# Mutating a nanobody against ClpS

The target is ClpS from Saccharomonospora, an adaptor protein of the ATP-dependent Clp protease. The site is a mostly helical surface, bordered by a strand and loops, where hydrophobic patches lie beside charged side chains.

Target sequence: MTERTARGRWHVDLHHDDVNRYPGMAFVLRHVCGLDKETGVALADEAQRHGTARVLSCDTRDDAERIVAEIQLLGVRATVSVASEDAG

Starting nanobody: QVQLVESGGGSVQAGGSLRLSCAASGRTSSDFNMAWFRQAPGKERENVAVIASKDDETYYAESVKGRFTISRDNAKNTVYLQMNSLKPEDTAVYYCAAFNIRFVSRRRFKPERYWGQGTQVTVSS

The two are predicted to dock like this:
Amino acid sequence: MTERTARGRWHVDLHHDDVNRYPGMAFVLRHVCGLDKETGVALADEAQRHGTARVLSCDTRDDAERIVAEIQLLGVRATVSVASEDAG
Amino acid sequence: QVQLVESGGGSVQAGGSLRLSCAASGRTSSDFNMAWFRQAPGKERENVAVIASKDDETYYAESVKGRFTISRDNAKNTVYLQMNSLKPEDTAVYYCAAFNIRFVSRRRFKPERYWGQGTQVTVSS
């Protein structure tokens, strides 16, 4: 994967979970993902309605996986996904 | 580089209180989300409390809400966990953690995470 094609291709997705959400989806979105309050509320709502919400895009897989690890330590389910195309 | 040193653990009767301290060195603790985690025997490590960087917003696990209070003293570069109304199920090794995501650019993120050594809390009935 070239640096040009990898840029912004690695997505972090959060997943709704009825069991445990401490410290809460909103906290994670605001303070771990660096999103403002309105955006965090909107994405938490999206995750609740659709099961998942895409919250960050990273230039490298390592960055995305490290962020996912931080999110999961706080009790929120998260995964890395990759863009399916090389937009050039 | 951040070093975290916990103290204040020990044994206490159910219903009692303990105050854990986490002294940070190397960098100011206010640059980090600071957290307490705990790990009971045979269980996975779990987050119990977080205090956010900069604005000190706090979050608690449901199992400790109303009994535990996390706080930060910037003058001492120290984070505390005040644990009241302790129960035997609070028995665990408690770990302090410091974490943030440093934004290099809009899509470049450099996560940081540091752990203390842990301090034992034992609550007897």
């Amino acid at each position: 994967m070239t640096e040009r094609t990898a840029r912004g291709r690695w997505h972090v997705d959060l997943h709704h979970d009825d069991v445990n959400r401490y410290p809460g989806m909103a906290f994670v979105l605001r303070h771990v993902c660096g999103l403002d309050k309105e955006t965090g509320v909107a994405l938490a709502d999206e995750a609740q309605r659709h099961g998942t919400a895409r919250v960050l895009s990273c230039d490298t897989r390592d960055d995305a996986e490290r962020i996912v690890a931080e999110i999961q330590l706080l009790g929120v389910r998260a995964t890395v996904s990759v863009a399916s195309e090389d937009a050039g | 580089q951040v070093q975290l040193v916990e103290s204040g653990g020990g044994s206490v009767q159910a219903g009692g209180s303990l105050r854990l301290s986490c002294a940070a060195s190397g960098r100011t603790s206010s640059d980090f989300n600071m957290a307490w985690f705990r790990q009971a025997p045979g269980k996975e490590r779990e987050n119990v409390a977080v205090i956010a960087s900069k604005d000190d917003e706090t979050y608690y696990a449901e199992s400790v809400k109303g009994r535990f209070t996390i706080s930060r003293d910037n003058a001492k570069n120290t984070v505390y966990l005040q644990m009241n109304s302790l129960k035997p199920e609070d028995t665990a090794v408690y770990y302090c953690a410091a974490f943030n995501i440093r934004f290099v650019s809009r899509r470049r993120f450099k996560p940081e995470r540091y752990w203390g050594q842990g301090t034992q809390v034992t609550v007897s009935s």

Numbering runs sequentially along each chain, without an antibody scheme. The structures here are computed, and every effect on binding is likewise a prediction, not a measurement.

At the start, the nanobody's CDR2 loop faces target residues P23, F27, R30 and H31. CDR3 reaches the target's V32 and the helix carrying I67, E70, L73 and L74, and framework residues also cover those two leucines. Each variant is made from, and compared with, the best design so far: the incumbent.

## F99->V

This variant is less likely to bind, by the model. In CDR3, F99 rests against target L74, whereas the valine version cannot be placed reliably on ClpS. A short, branched side chain may be unable to fill the space the ring occupies. F99 stays.

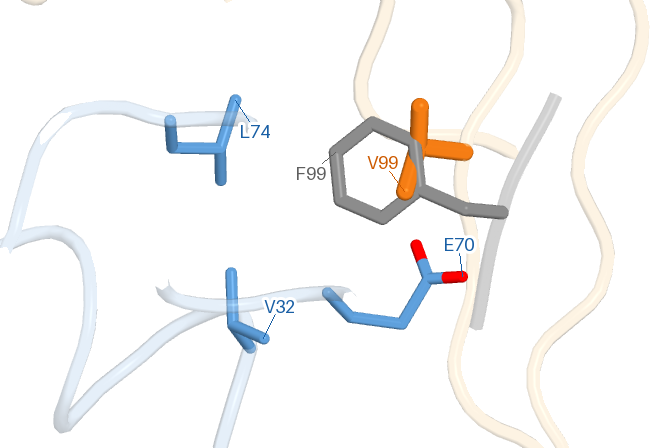
F99->V near target V32, E70 and L74, with the old side chain gray, the new one orange and target residues blue. Only one of the repeated predictions is pictured each time, with dashes for its possible hydrogen bonds; the description keeps to bonds found in a majority of the models.

## Y59->D

The predicted effect is positive, and this variant becomes the incumbent. The CDR2 tyrosine lies against target P23 and F27. Aspartate gives up F27, keeps P23 and hydrogen-bonds to the backbone of target G24, which may help anchor the loop. Elsewhere, binder R107 picks up target G8.

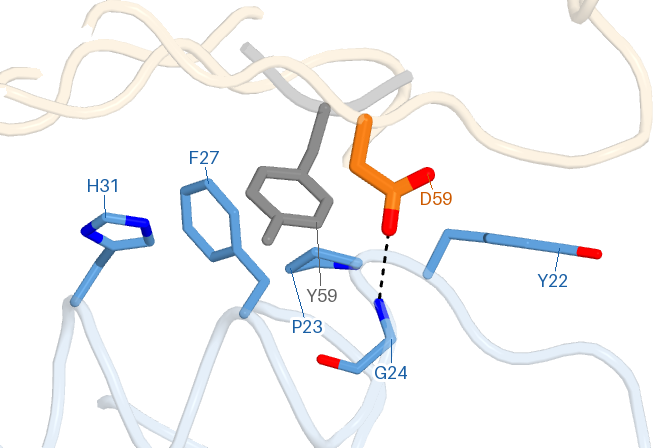
Y59->D beside target P23, G24 and F27.

## D55->E + D59->I

The pair ranks higher and is carried forward. Binder E55 preserves the salt bridge to target R30. Isoleucine at binder position 59 trades the aspartate's P23 and G24 contacts for target F27, while binder V50 leaves P23. A hydrophobic side chain against an aromatic ring is a plausible gain, though this comparison cannot separate the two CDR2 mutations.

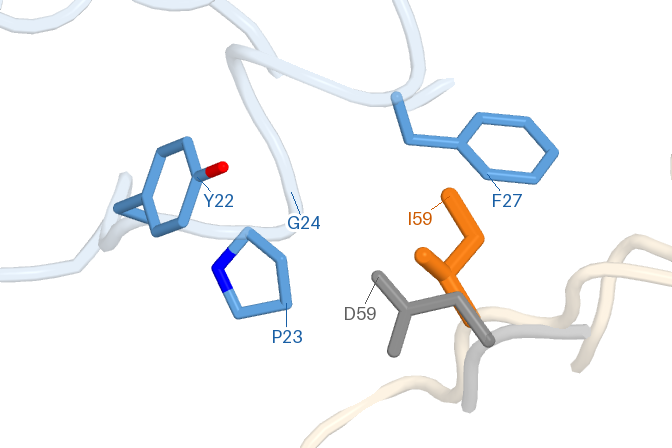
Binder D59->I with target P23, G24 and F27.

## R113->A

This mutation is computed to be strongly unfavorable and is dropped. R113, late in CDR3, lies along target E70 and L73 and forms a salt bridge with E70. Alanine only grazes that glutamate. Binder W115 gains contact with L73, but binder R107 loses its hold on target S57, C58 and D59, suggesting that the arginine helps position more of the loop.

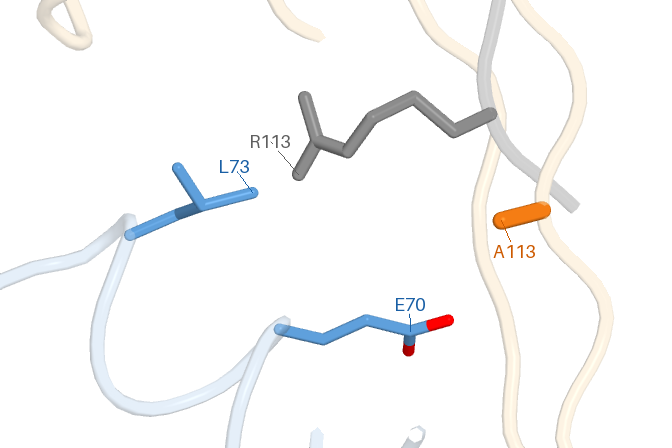
R113->A opposite target E70 and L73.

## T58->I + R108->M + R113->P

The result is a far poorer predicted binder, so the incumbent stands. In the incumbent, T58 in CDR2 hardly reaches target F27, while R108 and R113 in CDR3 pair with target D63 and E70. The variant yields no dependable pose. Removing two salt bridges could explain that, as could proline's constraint on the backbone.

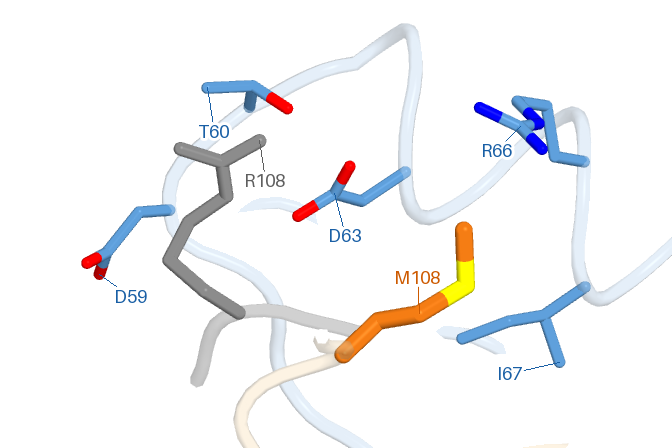
R108->M, laid onto the earlier design's pose, near target D59, D63 and R66.

## P111->L

By the model, this variant is more likely to bind, and it takes over as incumbent. The CDR3 proline touches target R66; leucine instead leans on target E70. Binder I59 and F103 gain target G24 and L56, respectively, although binder N33 and R107 lose hydrogen bonds and I101 leaves target I67. Leucine's longer reach and freer backbone may let the loop settle better along the helix.

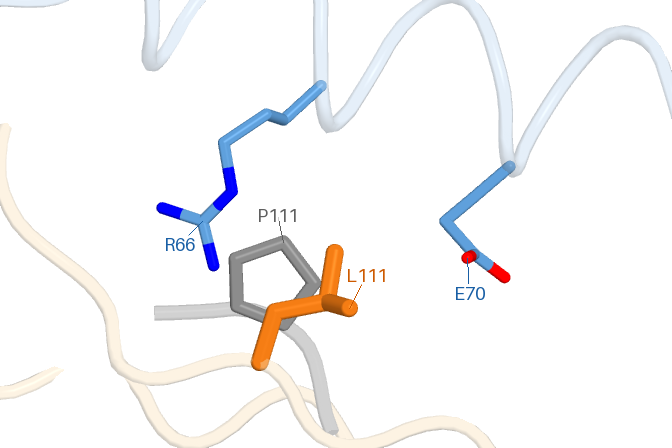
P111->L alongside target R66 and E70.

## E57->A + R113->K

Together these rank lower, and neither is kept. E57 in CDR2 touches target F27, forms a salt bridge with R30 and hydrogen-bonds to H31. Alanine offers only packing against F27 and H31. Binder K113 retains the bridge to target E70 but misses L73. These losses apparently outweigh the contacts gained by binder N33, I101 and F109.

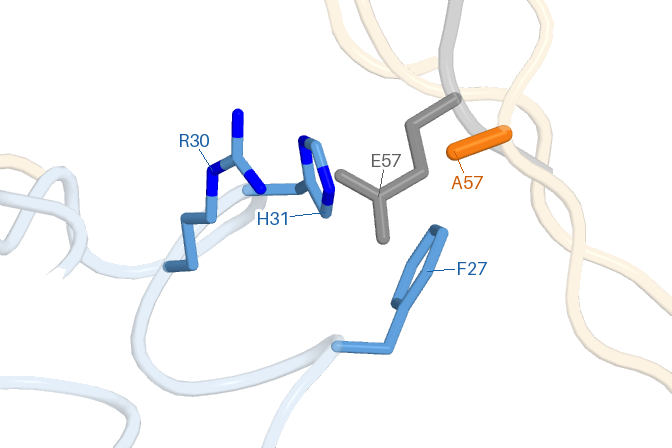
E57->A facing target F27, R30 and H31.

## E57->R + R107->S + R108->N

The predicted effect is strongly negative, leaving the incumbent in place. The nanobody shifts, and its R57 ends up at target P23, without the glutamate's bonds to R30 and H31. In CDR3, S107 gives up the arginine's salt bridge to target D59, and both new residues merely brush the strand around target L56. Removing binder R108 from beside the like-charged target R7 does not rescue the variant. Repulsion between binder R57 and target R30 may contribute to the shift.

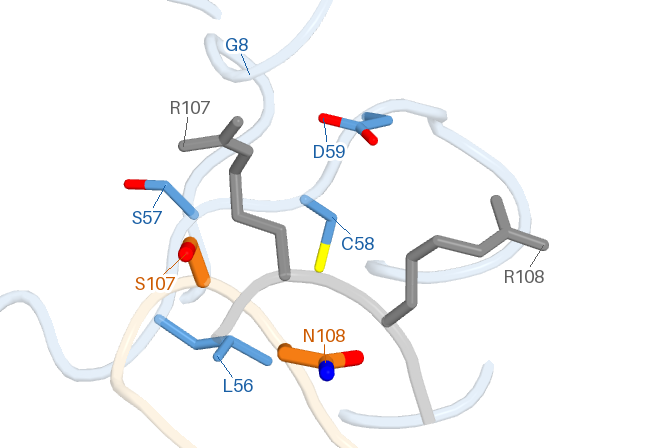
R107->S + R108->N near target G8 and L56 through D59.

## E57->H + I101->H + F109->W

This combination ranks far lower and is set aside. It removes the binder's negative charge beside target R30, puts a polar ring where I101 meets target V32, and enlarges F109, which sits on target D63 and I67. Any of these could disturb the fit, but with no trustworthy pose the cause remains open.

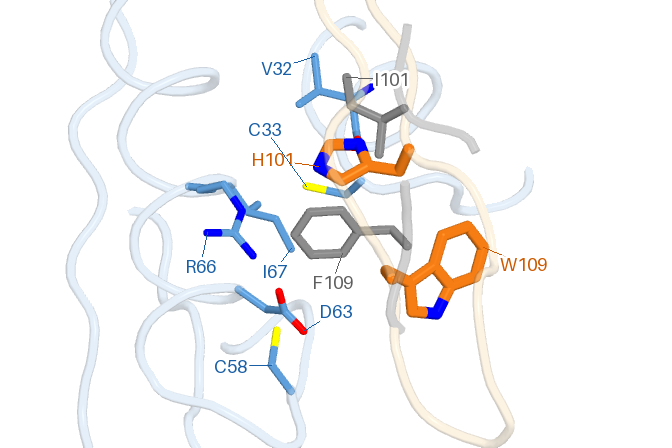
F109->W + I101->H with target V32, D63 and I67.

## F99->L + F109->Y

These CDR3 mutations make a poorer predicted binder, and both phenylalanines stay. L99 contacts target E70 in place of L74. Y109 keeps target I67 but leaves D63 for L56 and C58, adding a hydrogen bond to the S57 backbone. Binder R107 and R113 also lose packing on target D59 and E70, so the new bond may come at the expense of the surrounding fit.

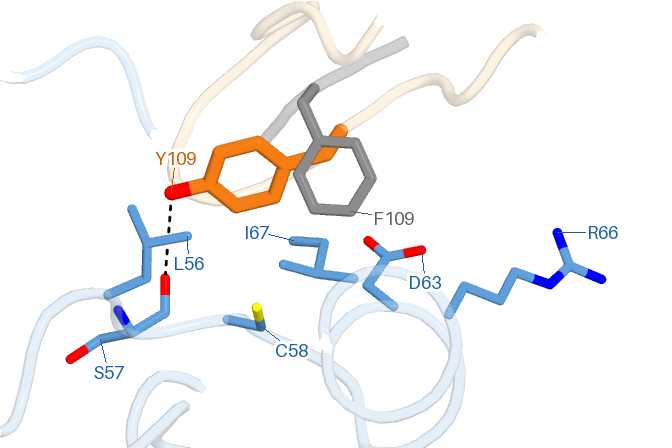
F109->Y among target L56, S57, C58 and I67.

## E55->D

The ranking is essentially unchanged, and the incumbent keeps E55. Either acid at this CDR2 position reaches target R30, so side-chain length seems to matter little. Binder I59 loses target P23 and G24 with no evident cost.

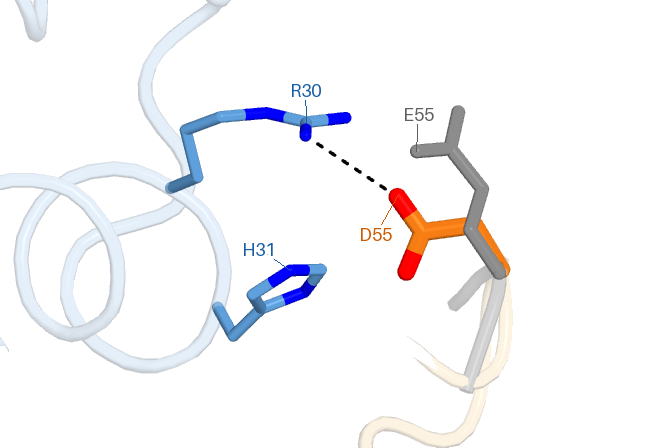
E55->D next to target R30 and H31.

## E55->L

The predicted effect is about neutral, so E55 again remains. Leucine loses the salt bridge to target R30 and finds no lasting partner, while binder I59 again leaves target P23 and G24. This bridge looks dispensable, perhaps because binder E57 already pairs with the same arginine.

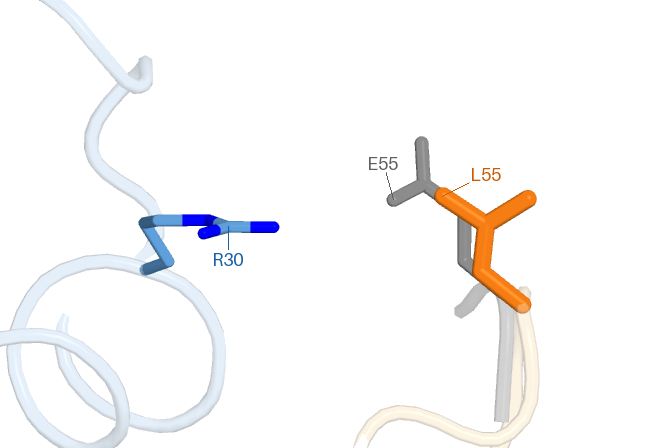
E55->L near target R30.

## F103->W

This variant is about as likely to bind as the incumbent, by the model, and is not adopted. F103 in CDR3 covers target C33, G34 and L56. Tryptophan exchanges G34 for I67 and hydrogen-bonds to the target's V32 backbone. Both rings seem to suit this patch; the contacts do not explain why the added bond brings no benefit.

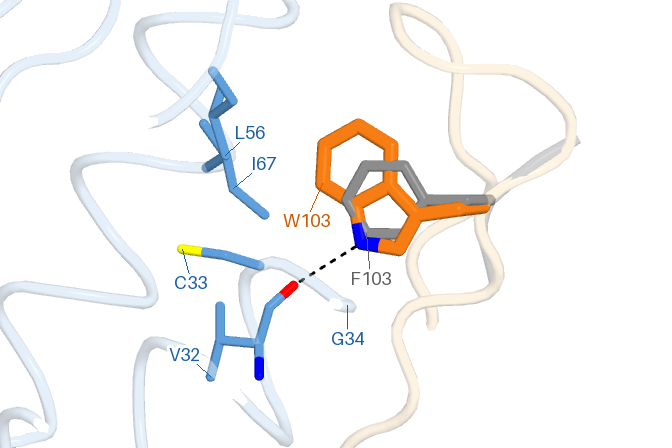
F103->W against target V32, C33, G34, L56 and I67.

## K54->R + F103->W + R106->N

The trio ranks about level with the incumbent, which stays. Binder W103 now hydrogen-bonds to the backbone at target V32 and C33. Position 54 in CDR2 only skims target H31, and position 106 in CDR3 only skims the target strand, before and after mutation. Such peripheral placement may explain their tolerance.

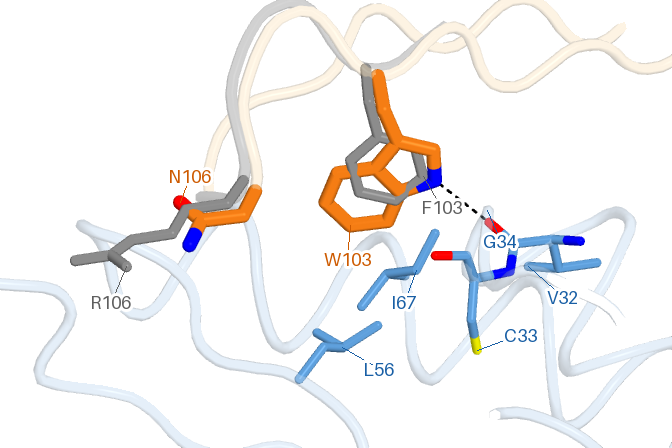
F103->W + R106->N with target V32, C33 and L56.

## E57->T + F109->K

The pair is computed to be highly unfavorable and is discarded. The model finds no convincing arrangement for the complex. Threonine cannot reproduce binder E57's salt bridge to target R30, and lysine brings a charge to where binder F109 covers target I67. Target D63 is nearby, but any attraction to it appears insufficient.

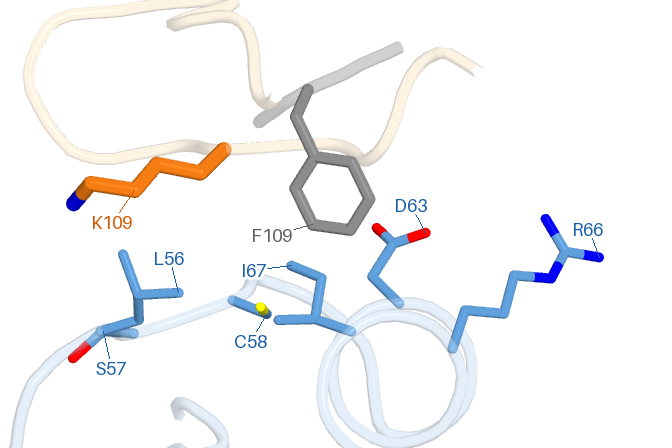
F109->K near target C58, D63, R66 and I67.

## E55->D + F99->M + R107->S

This is a better predicted binder, and all three mutations enter the incumbent. Binder D55 maintains the bridge to target R30. M99 meets target V32, where phenylalanine met L74. S107 trades the arginine's contacts, including its salt bridge, for packing on target C58 and hydrogen bonds with target D59, including a backbone-to-backbone link.

Binder R108 also settles against target D59, and binder N33 regains its bond to the target's H31 backbone, while binder I59 and R113 lose some packing. Flexible methionine and small serine may let CDR3 sit closer, but neither can be credited alone.

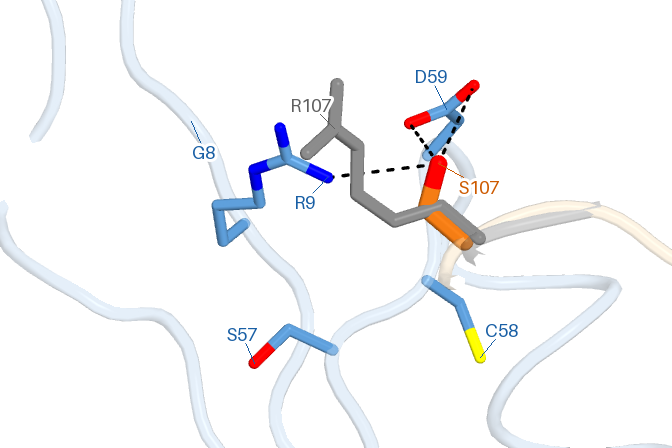
R107->S beside target G8, S57, C58 and D59.

## L111->F

Here the predicted effect is negative, and L111 is retained. Both side chains lie against target R66 and E70, but the hydrogen bond from the binder's backbone to R66 disappears with phenylalanine. The bulkier ring may nudge this part of CDR3 out of position.

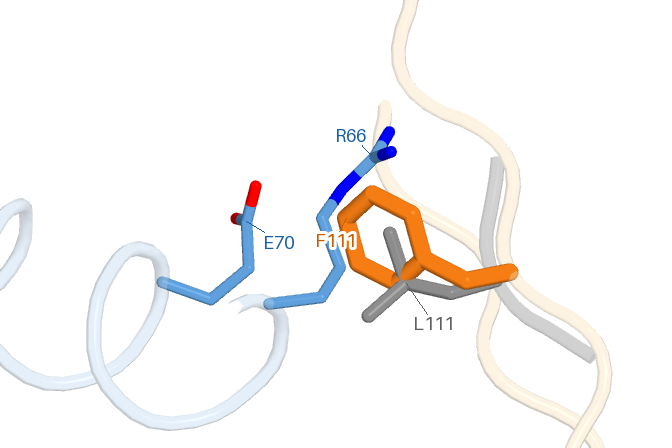
L111->F against target R66 and E70.

## I59->Y + M99->F + F109->Q

The model makes this variant much less likely to bind, and the incumbent holds. Binder Y59 keeps target F27 and adds P23, while F99 touches target E70 instead of V32. Q109 still reaches target I67 and bonds to the S57 backbone, but leaves D63. Binder F103 and R108 lose packing too. Losing the ring at 109 is a plausible cause, though the two reversions may share the cost.

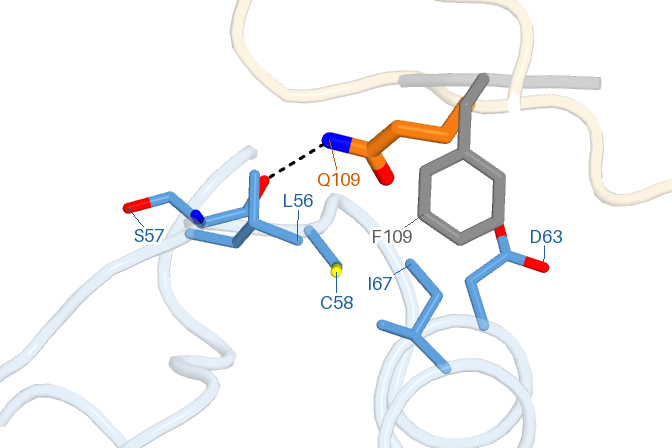
F109->Q among target S57, D63 and I67.

## What the predictions favor against ClpS

The best design overall comes from E55->D + F99->M + R107->S. It differs from the start by Y59->I + F99->M + R107->S + P111->L, ranks far higher, and has a confidently modeled interface.

Final sequence: QVQLVESGGGSVQAGGSLRLSCAASGRTSSDFNMAWFRQAPGKERENVAVIASKDDETIYAESVKGRFTISRDNAKNTVYLQMNSLKPEDTAVYYCAAMNIRFVSRSRFKLERYWGQGTQVTVSS

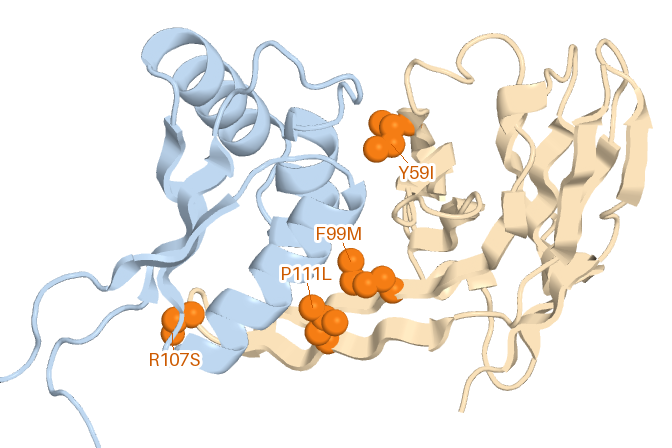
The final complex, with ClpS pale blue, the nanobody pale orange and side chains that differ from the start as orange spheres.

In CDR2, the predictions favor glutamate at 57, engaging target F27, R30 and H31, with nonpolar V50, A52 and I59 around F27. Every variant that replaces E57 ranks lower, although each carries other mutations. Binder position 55 is more forgiving and accepts either acid or leucine.

In CDR3, they favor hydrophobic side chains over target V32, C33, L56 and I67: methionine at 99, isoleucine at 101, an aromatic ring at 103 and phenylalanine at 109. The evidence for M99, I101 and F109 also comes only from combinations. Binder S107 and R108 offer hydrogen bonds and positive charge to target D59. Single mutations support leucine over proline or phenylalanine at 111, and arginine over alanine at 113, opposite target E70. Framework F37, N47 and W115 cover target L73 and L74, and N33 in CDR1 bonds to target H31, though none of these is varied.

The predictions argue against valine at 99, stripping the charge from 57 or 113, and polar replacements at 109. They also give little reason to chase hydrogen bonds for their own sake: variants that add them at 103 or 109 rank no higher.